Designing a minibinder for a bacterial DUF6429 protein

The target is a bacterial protein containing a DUF6429 domain, and the sequence used may cover only one domain of it.

Target sequence: MQKDKINMLTLLLLYLNSWEEKGYFEPVRRAWKGHDFDTLNKLEEEGLITQSKTAKSLFLTEKGIEVAKGLESLLNNLKVE

Starting binder, 71 residues: SSRPQRTLRELRNIYEKIKEMFKDGNLSRSFADAFMELLYEVLQEVAKRYGLEDDEDYKELKAEIEEFLNQ

Predicted starting complex, target first:
Amino acid sequence: MQKDKINMLTLLLLYLNSWEEKGYFEPVRRAWKGHDFDTLNKLEEEGLITQSKTAKSLFLTEKGIEVAKGLESLLNNLKVE
Amino acid sequence: SSRPQRTLRELRNIYEKIKEMFKDGNLSRSFADAFMELLYEVLQEVAKRYGLEDDEDYKELKAEIEEFLNQ
Repeated sequence: MQKDKINMLTLLLLYLNSWEEKGYFEPVRRAWKGHDFDTLNKLEEEGLITQSKTAKSLFLTEKGIEVAKGLESLLNNLKVE
Repeated sequence: SSRPQRTLRELRNIYEKIKEMFKDGNLSRSFADAFMELLYEVLQEVAKRYGLEDDEDYKELKAEIEEFLNQ
């Protein structure tokens, strides 16, 4: 459970630091890999990201973005005002 | 609708989405549980801040999350 919470919060960090890749009709969202190897592999196993062997960045899947947006919304609902 | 009621509705929508993803096989049990535990804590804090502890929609959502986590 603690590891899964860390993995989930890492997904949120990936999303918050991500950027939109230009040159596609559909939005493609990428983030840097600078996180624990086992964590990134678990997120990929869950279908939340797709890693590239040759790049320092990864792709967030549609599922990964959806989960990350849910996490962001949860935290935003803790803000007063 | 009021800010407290919009917030409860938003939390309900998030819950339904995660539950659907789990039921469809798109999230593992462990990820769904981790998400639902966080949602549970956020829901209770929101209810405390807005004074919603007796609100029927709050109580219903809280019970559904508790049931999810107890299976």

The site is mostly helical, with nonpolar target residues such as Met8, Val67, Leu74 and Leu78 among polar ones such as Lys5, Glu46 and Asn77. The binder meets it with two helices and the loop between them. All structures and binding outcomes here are computed from models of the complex, not measured. Each mutant is compared with its parent, the best design so far.

1. What follows from Ser30→Gly in the binder's second helix? Predicted binding is stronger, and this mutant becomes the parent. Ser30 only grazes target Met1 and Asp4, and glycine grazes just Asp4, while binder Ala34 gains contact with target Lys5. Removing the side chain may let the helix settle closer, though the contacts offer little evidence.

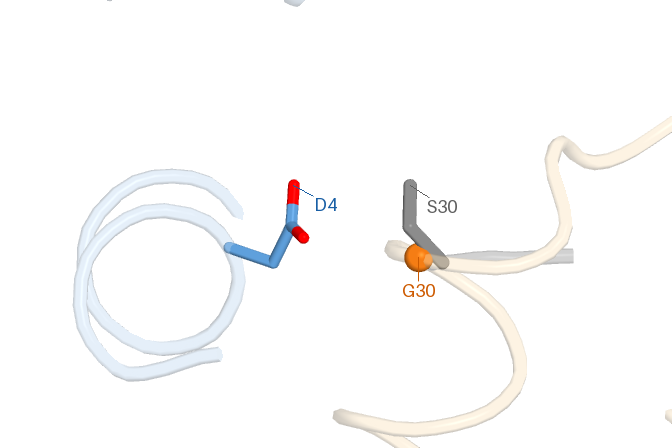
Ser30→Gly beside target Asp4, with the old side chain gray, the new residue orange and the target blue, as in all close-ups. Only one of the repeated predictions is pictured each time, with dashes for its possible hydrogen bonds; the text goes by what most predictions agree on, which may be fewer bonds.

2. How does the binder fare with Ser28→Tyr/Phe35→Thr, in the loop and second helix? Predicted affinity is much lower. Tyr28 trades serine's hydrogen bonds to target Glu46 for bonds to target Asp4 and Asn7. Phe35 packs against target Met8, Val67, Gly70, Leu71 and Leu74, whereas the small, polar threonine reaches only Leu71. Either mutation could be costly.

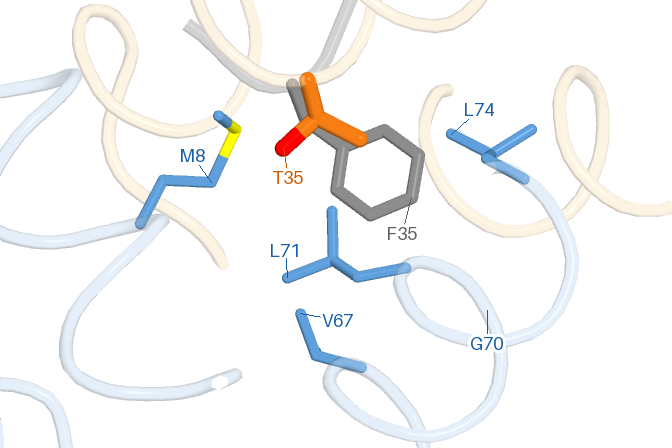
Phe35→Thr with target Met8, Val67, Gly70, Leu71 and Leu74.

3. What does Arg49→Gln do, farther along the second helix? It makes predicted binding far weaker. Arginine donates a hydrogen bond to the backbone of target Leu78, while the shorter, neutral glutamine rests against target Val80 instead. Reduced reach may matter, but this swap alone does not show that the bond is required.

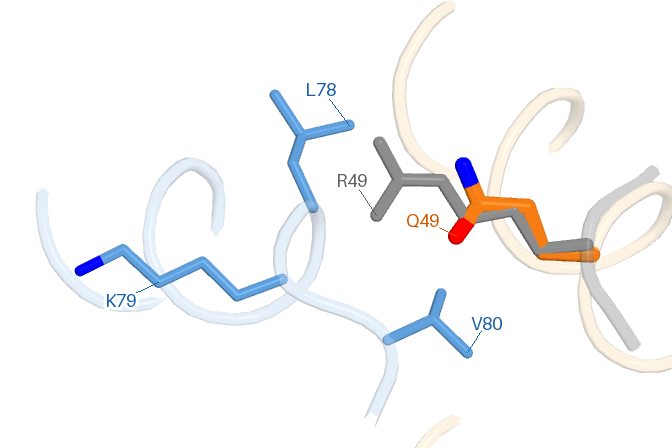
Arg49→Gln with target Leu78, Lys79 and Val80.

4. What happens with Phe35→Leu on its own? The mutant is far inferior by the score. Leucine keeps target Met8, Val67 and Leu71 but loses Gly70 and Leu74. Since both side chains are nonpolar, the patch probably needs the breadth of the aromatic ring, which also fits the threonine result.

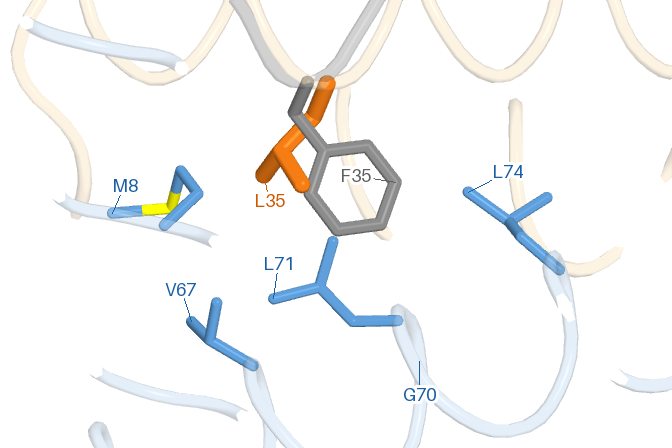
Phe35→Leu with target Met8, Val67, Gly70, Leu71 and Leu74.

5. What is the effect of Glu10→Lys/Ile14→Lys in the first helix? Predicted affinity is about the same, so the parent stays. Position 10 loses its faint contact with target Ser73 and Asn77. Lys14 packs against target Ser73 and Leu74 as isoleucine does, and adds a hydrogen bond to Ser73. This spot appears to accept a charged side chain with a nonpolar stem.

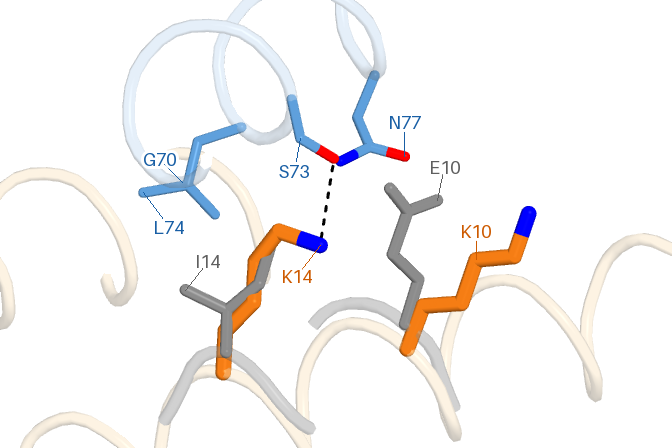
Glu10→Lys/Ile14→Lys with target Gly70, Ser73, Leu74 and Asn77.

6. How does Glu41→Asp in the second helix compare? Predicted binding is essentially unchanged, and the parent is kept. Neither acid makes lasting contact with the target, which probably explains the tolerance. A salt bridge from binder Lys17 to target Glu66 disappears without evident cost.

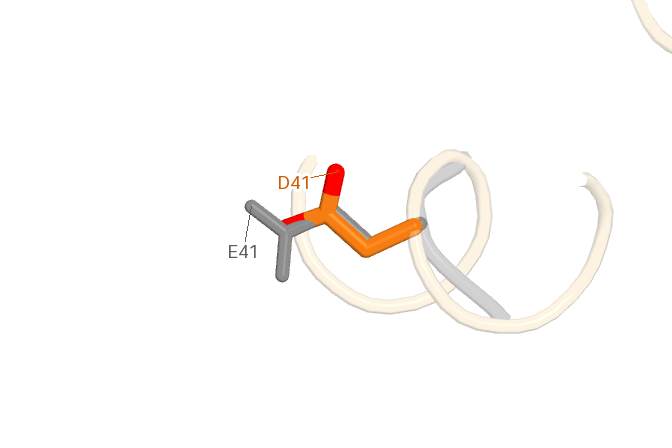
Glu41→Asp, with no target residue near enough to draw.

7. What comes of Asn26→Asp/Leu27→Gln in the loop? Predicted binding is much weaker. Position 26 loses its backbone hydrogen bond to target Lys63, and position 27 exchanges packing on target Glu46 for a backbone bond to target Lys42. Binder Ser28 also loses its backbone bond to Glu46. The loop seems to be displaced, though neither mutation can be singled out.

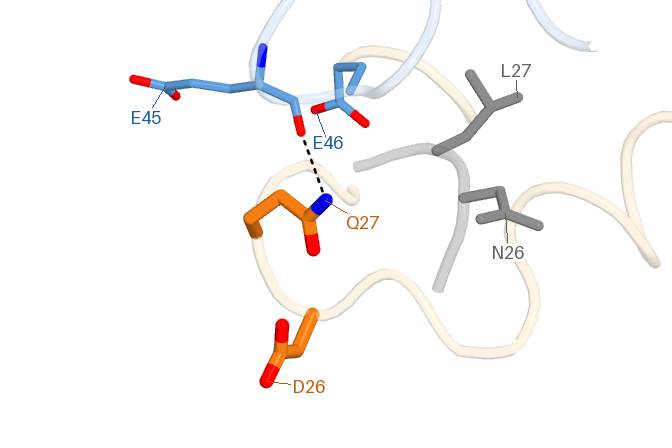
Asn26→Asp/Leu27→Gln with target Glu45 and Glu46, the old binder overlaid on the new pose.

8. Where does Ile14→Glu leave the design? Predicted affinity is higher, and the mutation is carried forward. Glutamate keeps isoleucine's contact with target Leu74 but not with Ser73, and binder Arg49 gains a hydrogen bond to the backbone of target Lys79. A polar tip may suit this edge of the nonpolar patch, but the local contacts do not explain the gain.

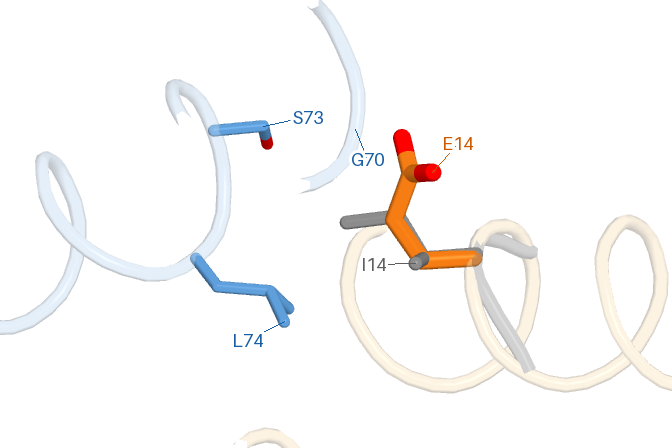
Ile14→Glu with target Gly70, Ser73 and Leu74.

9. What about Phe31→Asn/Phe35→Leu, both in the second helix? By the score, this mutant is far inferior. Phe31 lies against target Asn7, Met8, Leu43, Glu46 and Leu48, and asparagine keeps only Met8. Leu35 again misses target Gly70 and Leu74. Because Phe35→Leu is very damaging alone, the cost of Asn31 remains uncertain.

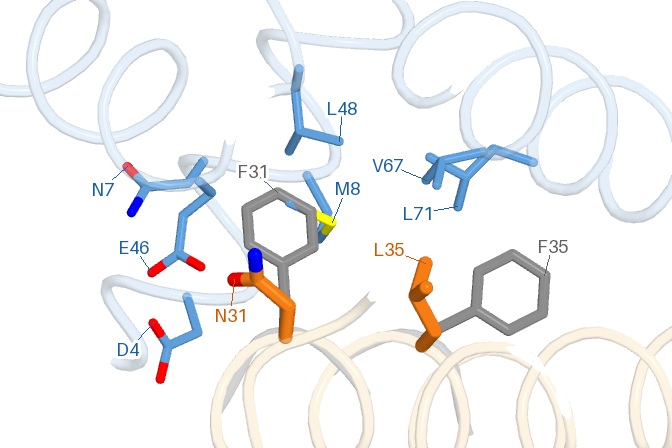
Phe31→Asn/Phe35→Leu with target Asp4, Asn7, Met8, Glu46, Leu48, Val67 and Leu71.

10. How does the design respond to Gly30→Ala? Predicted affinity holds about level, and glycine stays. Both residues merely brush target Asp4. There seems to be room for a methyl group, so the earlier gain probably reflects the removal of serine's hydroxyl more than anything unique to glycine.

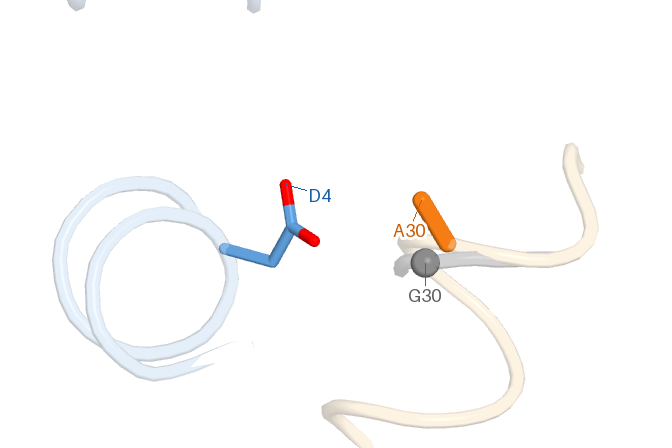
Gly30→Ala beside target Asp4.

11. What does Val42→Trp bring to the second helix? Predicted binding becomes far weaker. Valine packs against target Leu74 and Leu78, and tryptophan adds Leu75. However, binder Leu38 loses target Leu74, and binder Arg49 loses its bond to the target Lys79 backbone. The bulky ring probably disturbs the fit of its neighbors despite touching more of the target.

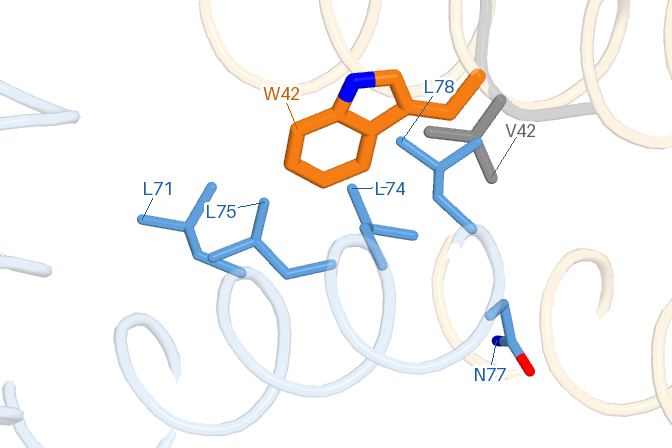
Val42→Trp with target Leu71, Leu74, Leu75, Asn77 and Leu78.

12. How does Glu14→Gln/Phe31→Trp, one mutation in each helix, turn out? Predicted affinity is lower. Gln14 keeps target Leu74 and adds a hydrogen bond to target Ser73. Trp31 retains phenylalanine's contacts and extends to target Leu11 and Val67, but binder Ala34 and Glu37 lose their packing and salt bridge, respectively, with target Lys5. The larger ring may shift the helix, although the lost charge at 14 could also contribute.

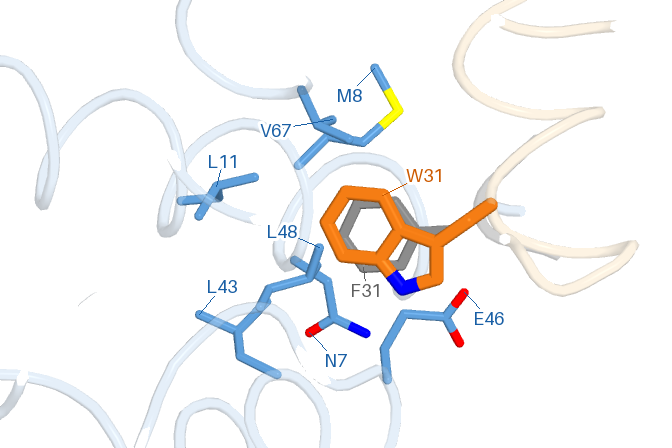
Phe31→Trp with target Asn7, Met8, Leu11, Leu43, Glu46, Leu48 and Val67.

13. What results from Glu10→Arg/Leu39→Lys, in the first and second helices? The mutant is greatly inferior by the score. Arg10 turns a faint contact with target Asn77 into a hydrogen bond. Lys39 touches target Leu74 as leucine does, but binder Glu14 and Leu38 lose that contact. A charge against this nonpolar surface is the likelier cause, since an earlier mutant tolerates lysine at 10, but the two mutations are not separated.

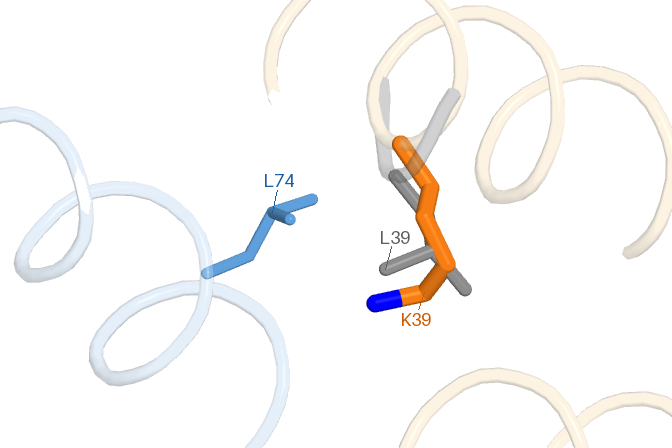
Leu39→Lys beside target Leu74.

14. What is the outcome of Glu45→Asn in the second helix? Predicted binding stays much the same, and the parent stands. Both side chains pack against target Leu78, so this contact apparently needs no negative charge. Binder Arg49 loses its bond to the Leu78 backbone, while binder Glu10 gains one to target Asn77.

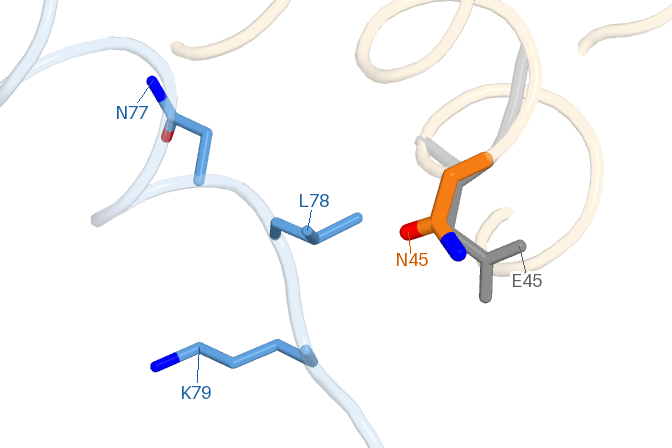
Glu45→Asn with target Asn77, Leu78 and Lys79.

15. How does the binder take Leu11→Glu/Glu37→Lys, one in each helix? The mutant is comparable by the score and is not kept. Leu11 only skims target Leu74 and Asn77, whereas Glu11 hydrogen bonds to Asn77. Lys37 retains contact with target Met1 but cannot form glutamate's salt bridge to target Lys5. The effects may cancel, or both may be small.

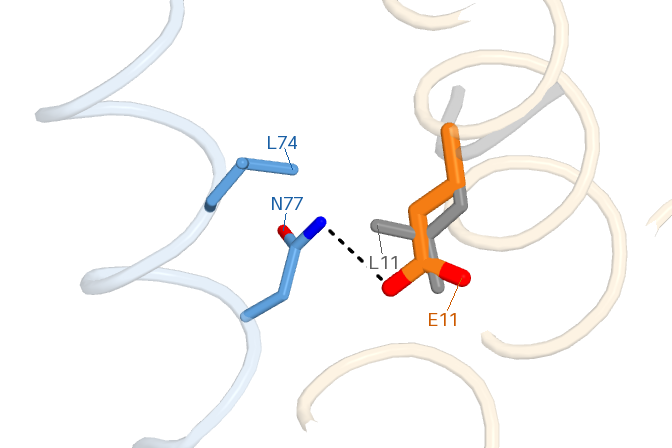
Leu11→Glu with target Leu74 and Asn77.

16. What happens with Arg49→Lys? Predicted affinity is similar, and arginine stays. In this parent, arginine packs on target Leu78 and hydrogen bonds to the backbones of Leu78 and Lys79. Lysine keeps just the Lys79 bond. Another long side chain appears to serve here, even with fewer contacts.

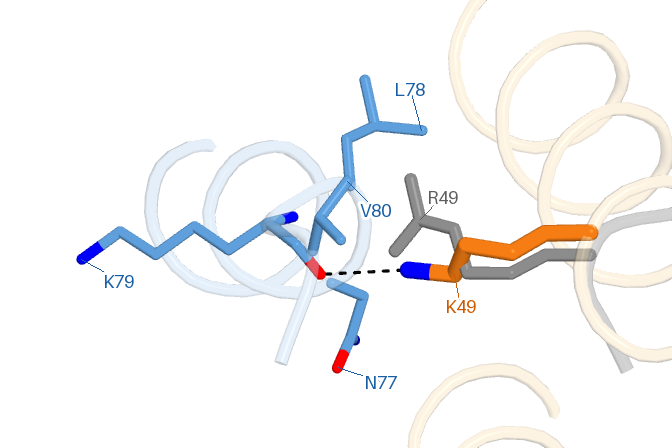
Arg49→Lys with target Asn77, Leu78, Lys79 and Val80.

17. What follows from Thr7→Ser/Phe31→Tyr, in the first and second helices? Predicted binding is stronger, and both mutations enter the parent. Ser7 hydrogen bonds to target Asn77, where threonine only packs. Tyr31 loses target Leu43 but keeps the ring's other contacts and adds a hydrogen bond to target Asn7. Binder Arg3 also gains a salt bridge to target Glu81. Pairing hydroxyls with asparagine amides plausibly helps, though the credit cannot be divided.

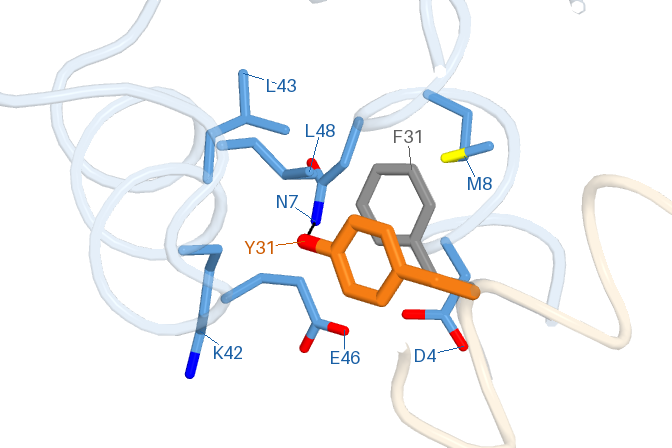
Phe31→Tyr with target Asp4, Asn7, Met8, Lys42, Leu43, Glu46 and Leu48.

18. How does Tyr31→Phe/Ala34→Met in the second helix compare? Predicted affinity is lower, so the parent remains. Phe31 gives up the hydrogen bond to target Asn7 while picking up target Lys42 and Leu43. Ala34 packs on target Asp4 and Lys5, methionine on Lys5 and Met8, and binder Glu37 loses its salt bridge to Lys5. The missing hydroxyl, crowding at 34, or both could be responsible.

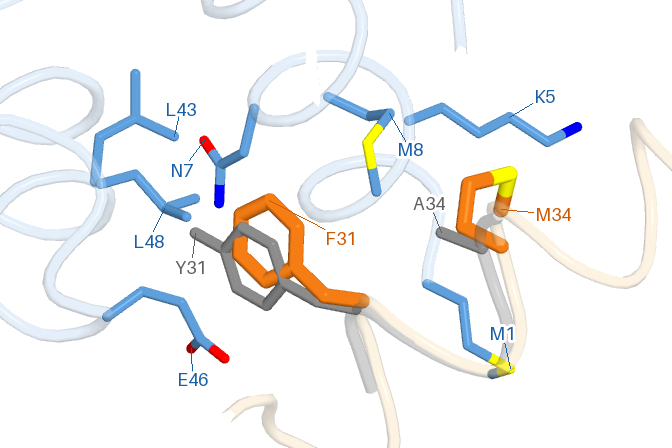
Tyr31→Phe/Ala34→Met with target Met1, Lys5, Asn7, Met8, Leu43, Glu46 and Leu48.

19. What does Ile18→Met/Arg49→Met do, in the first and second helices? Predicted binding is about equal, and the parent is retained. Met18 reaches target Val67, where isoleucine has no lasting contact. Met49 loses the bond to the target Leu78 backbone and only brushes target Asn77 through Val80. Unless Met18 compensates, neither charge nor hydrogen bond is essential at 49, leaving glutamine's large penalty unexplained by the contacts.

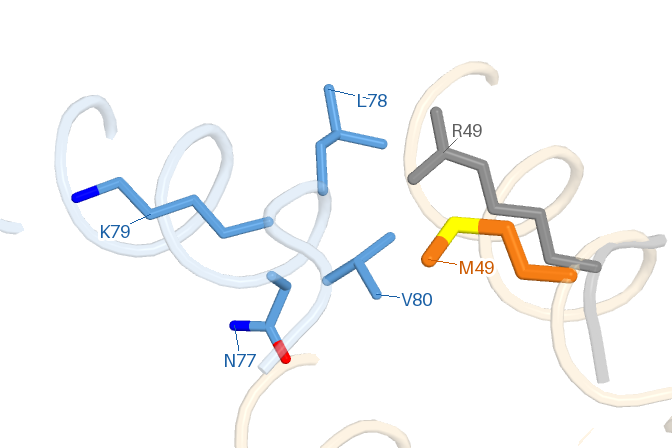
Arg49→Met with target Asn77, Leu78, Lys79 and Val80.

The best design overall is mutant 17, which carries Thr7→Ser/Ile14→Glu/Ser30→Gly/Phe31→Tyr. Its predicted binding is far stronger than that of the starting binder, and its interface is modeled with confidence.

Final sequence: SSRPQRSLRELRNEYEKIKEMFKDGNLSRGYADAFMELLYEVLQEVAKRYGLEDDEDYKELKAEIEEFLNQ

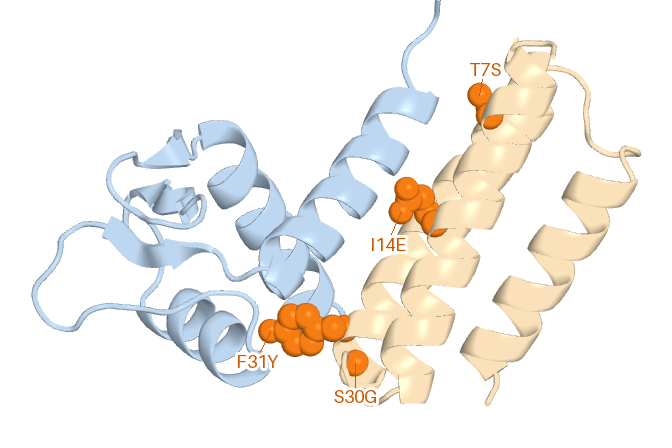
The final complex, with the target pale blue, the binder pale orange and the side chains that differ from the start as orange spheres.

The predictions favor two aromatic anchors on the binder's second helix. Phe35 covers target Met8, Gly70, Leu71 and Leu74 and should not be shrunk. Tyr31 packs on target Met8, Glu46 and Leu48 while hydrogen bonding to Asn7, although its benefit is seen only together with Ser7. Nearby, the models favor glycine or alanine at binder position 30, and the best design keeps alanine at 34. Against target Leu74 and Leu78, they favor modest nonpolar side chains, binder Leu39 and Val42.

Around this core, the predictions favor glutamate at binder position 14, a small hydroxyl at 7 facing target Asn77, and the original loop, whose Asn26 and Ser28 bond to target Lys63 and Glu46. Binder position 49 accepts arginine or lysine, and perhaps methionine, while 41 and 45 tolerate the polar swaps tried. The models argue against leucine at 35, tryptophan at 42 and glutamine at 49, and, less certainly, against lysine at 39, extra bulk at 31 or 34, and changes to the loop.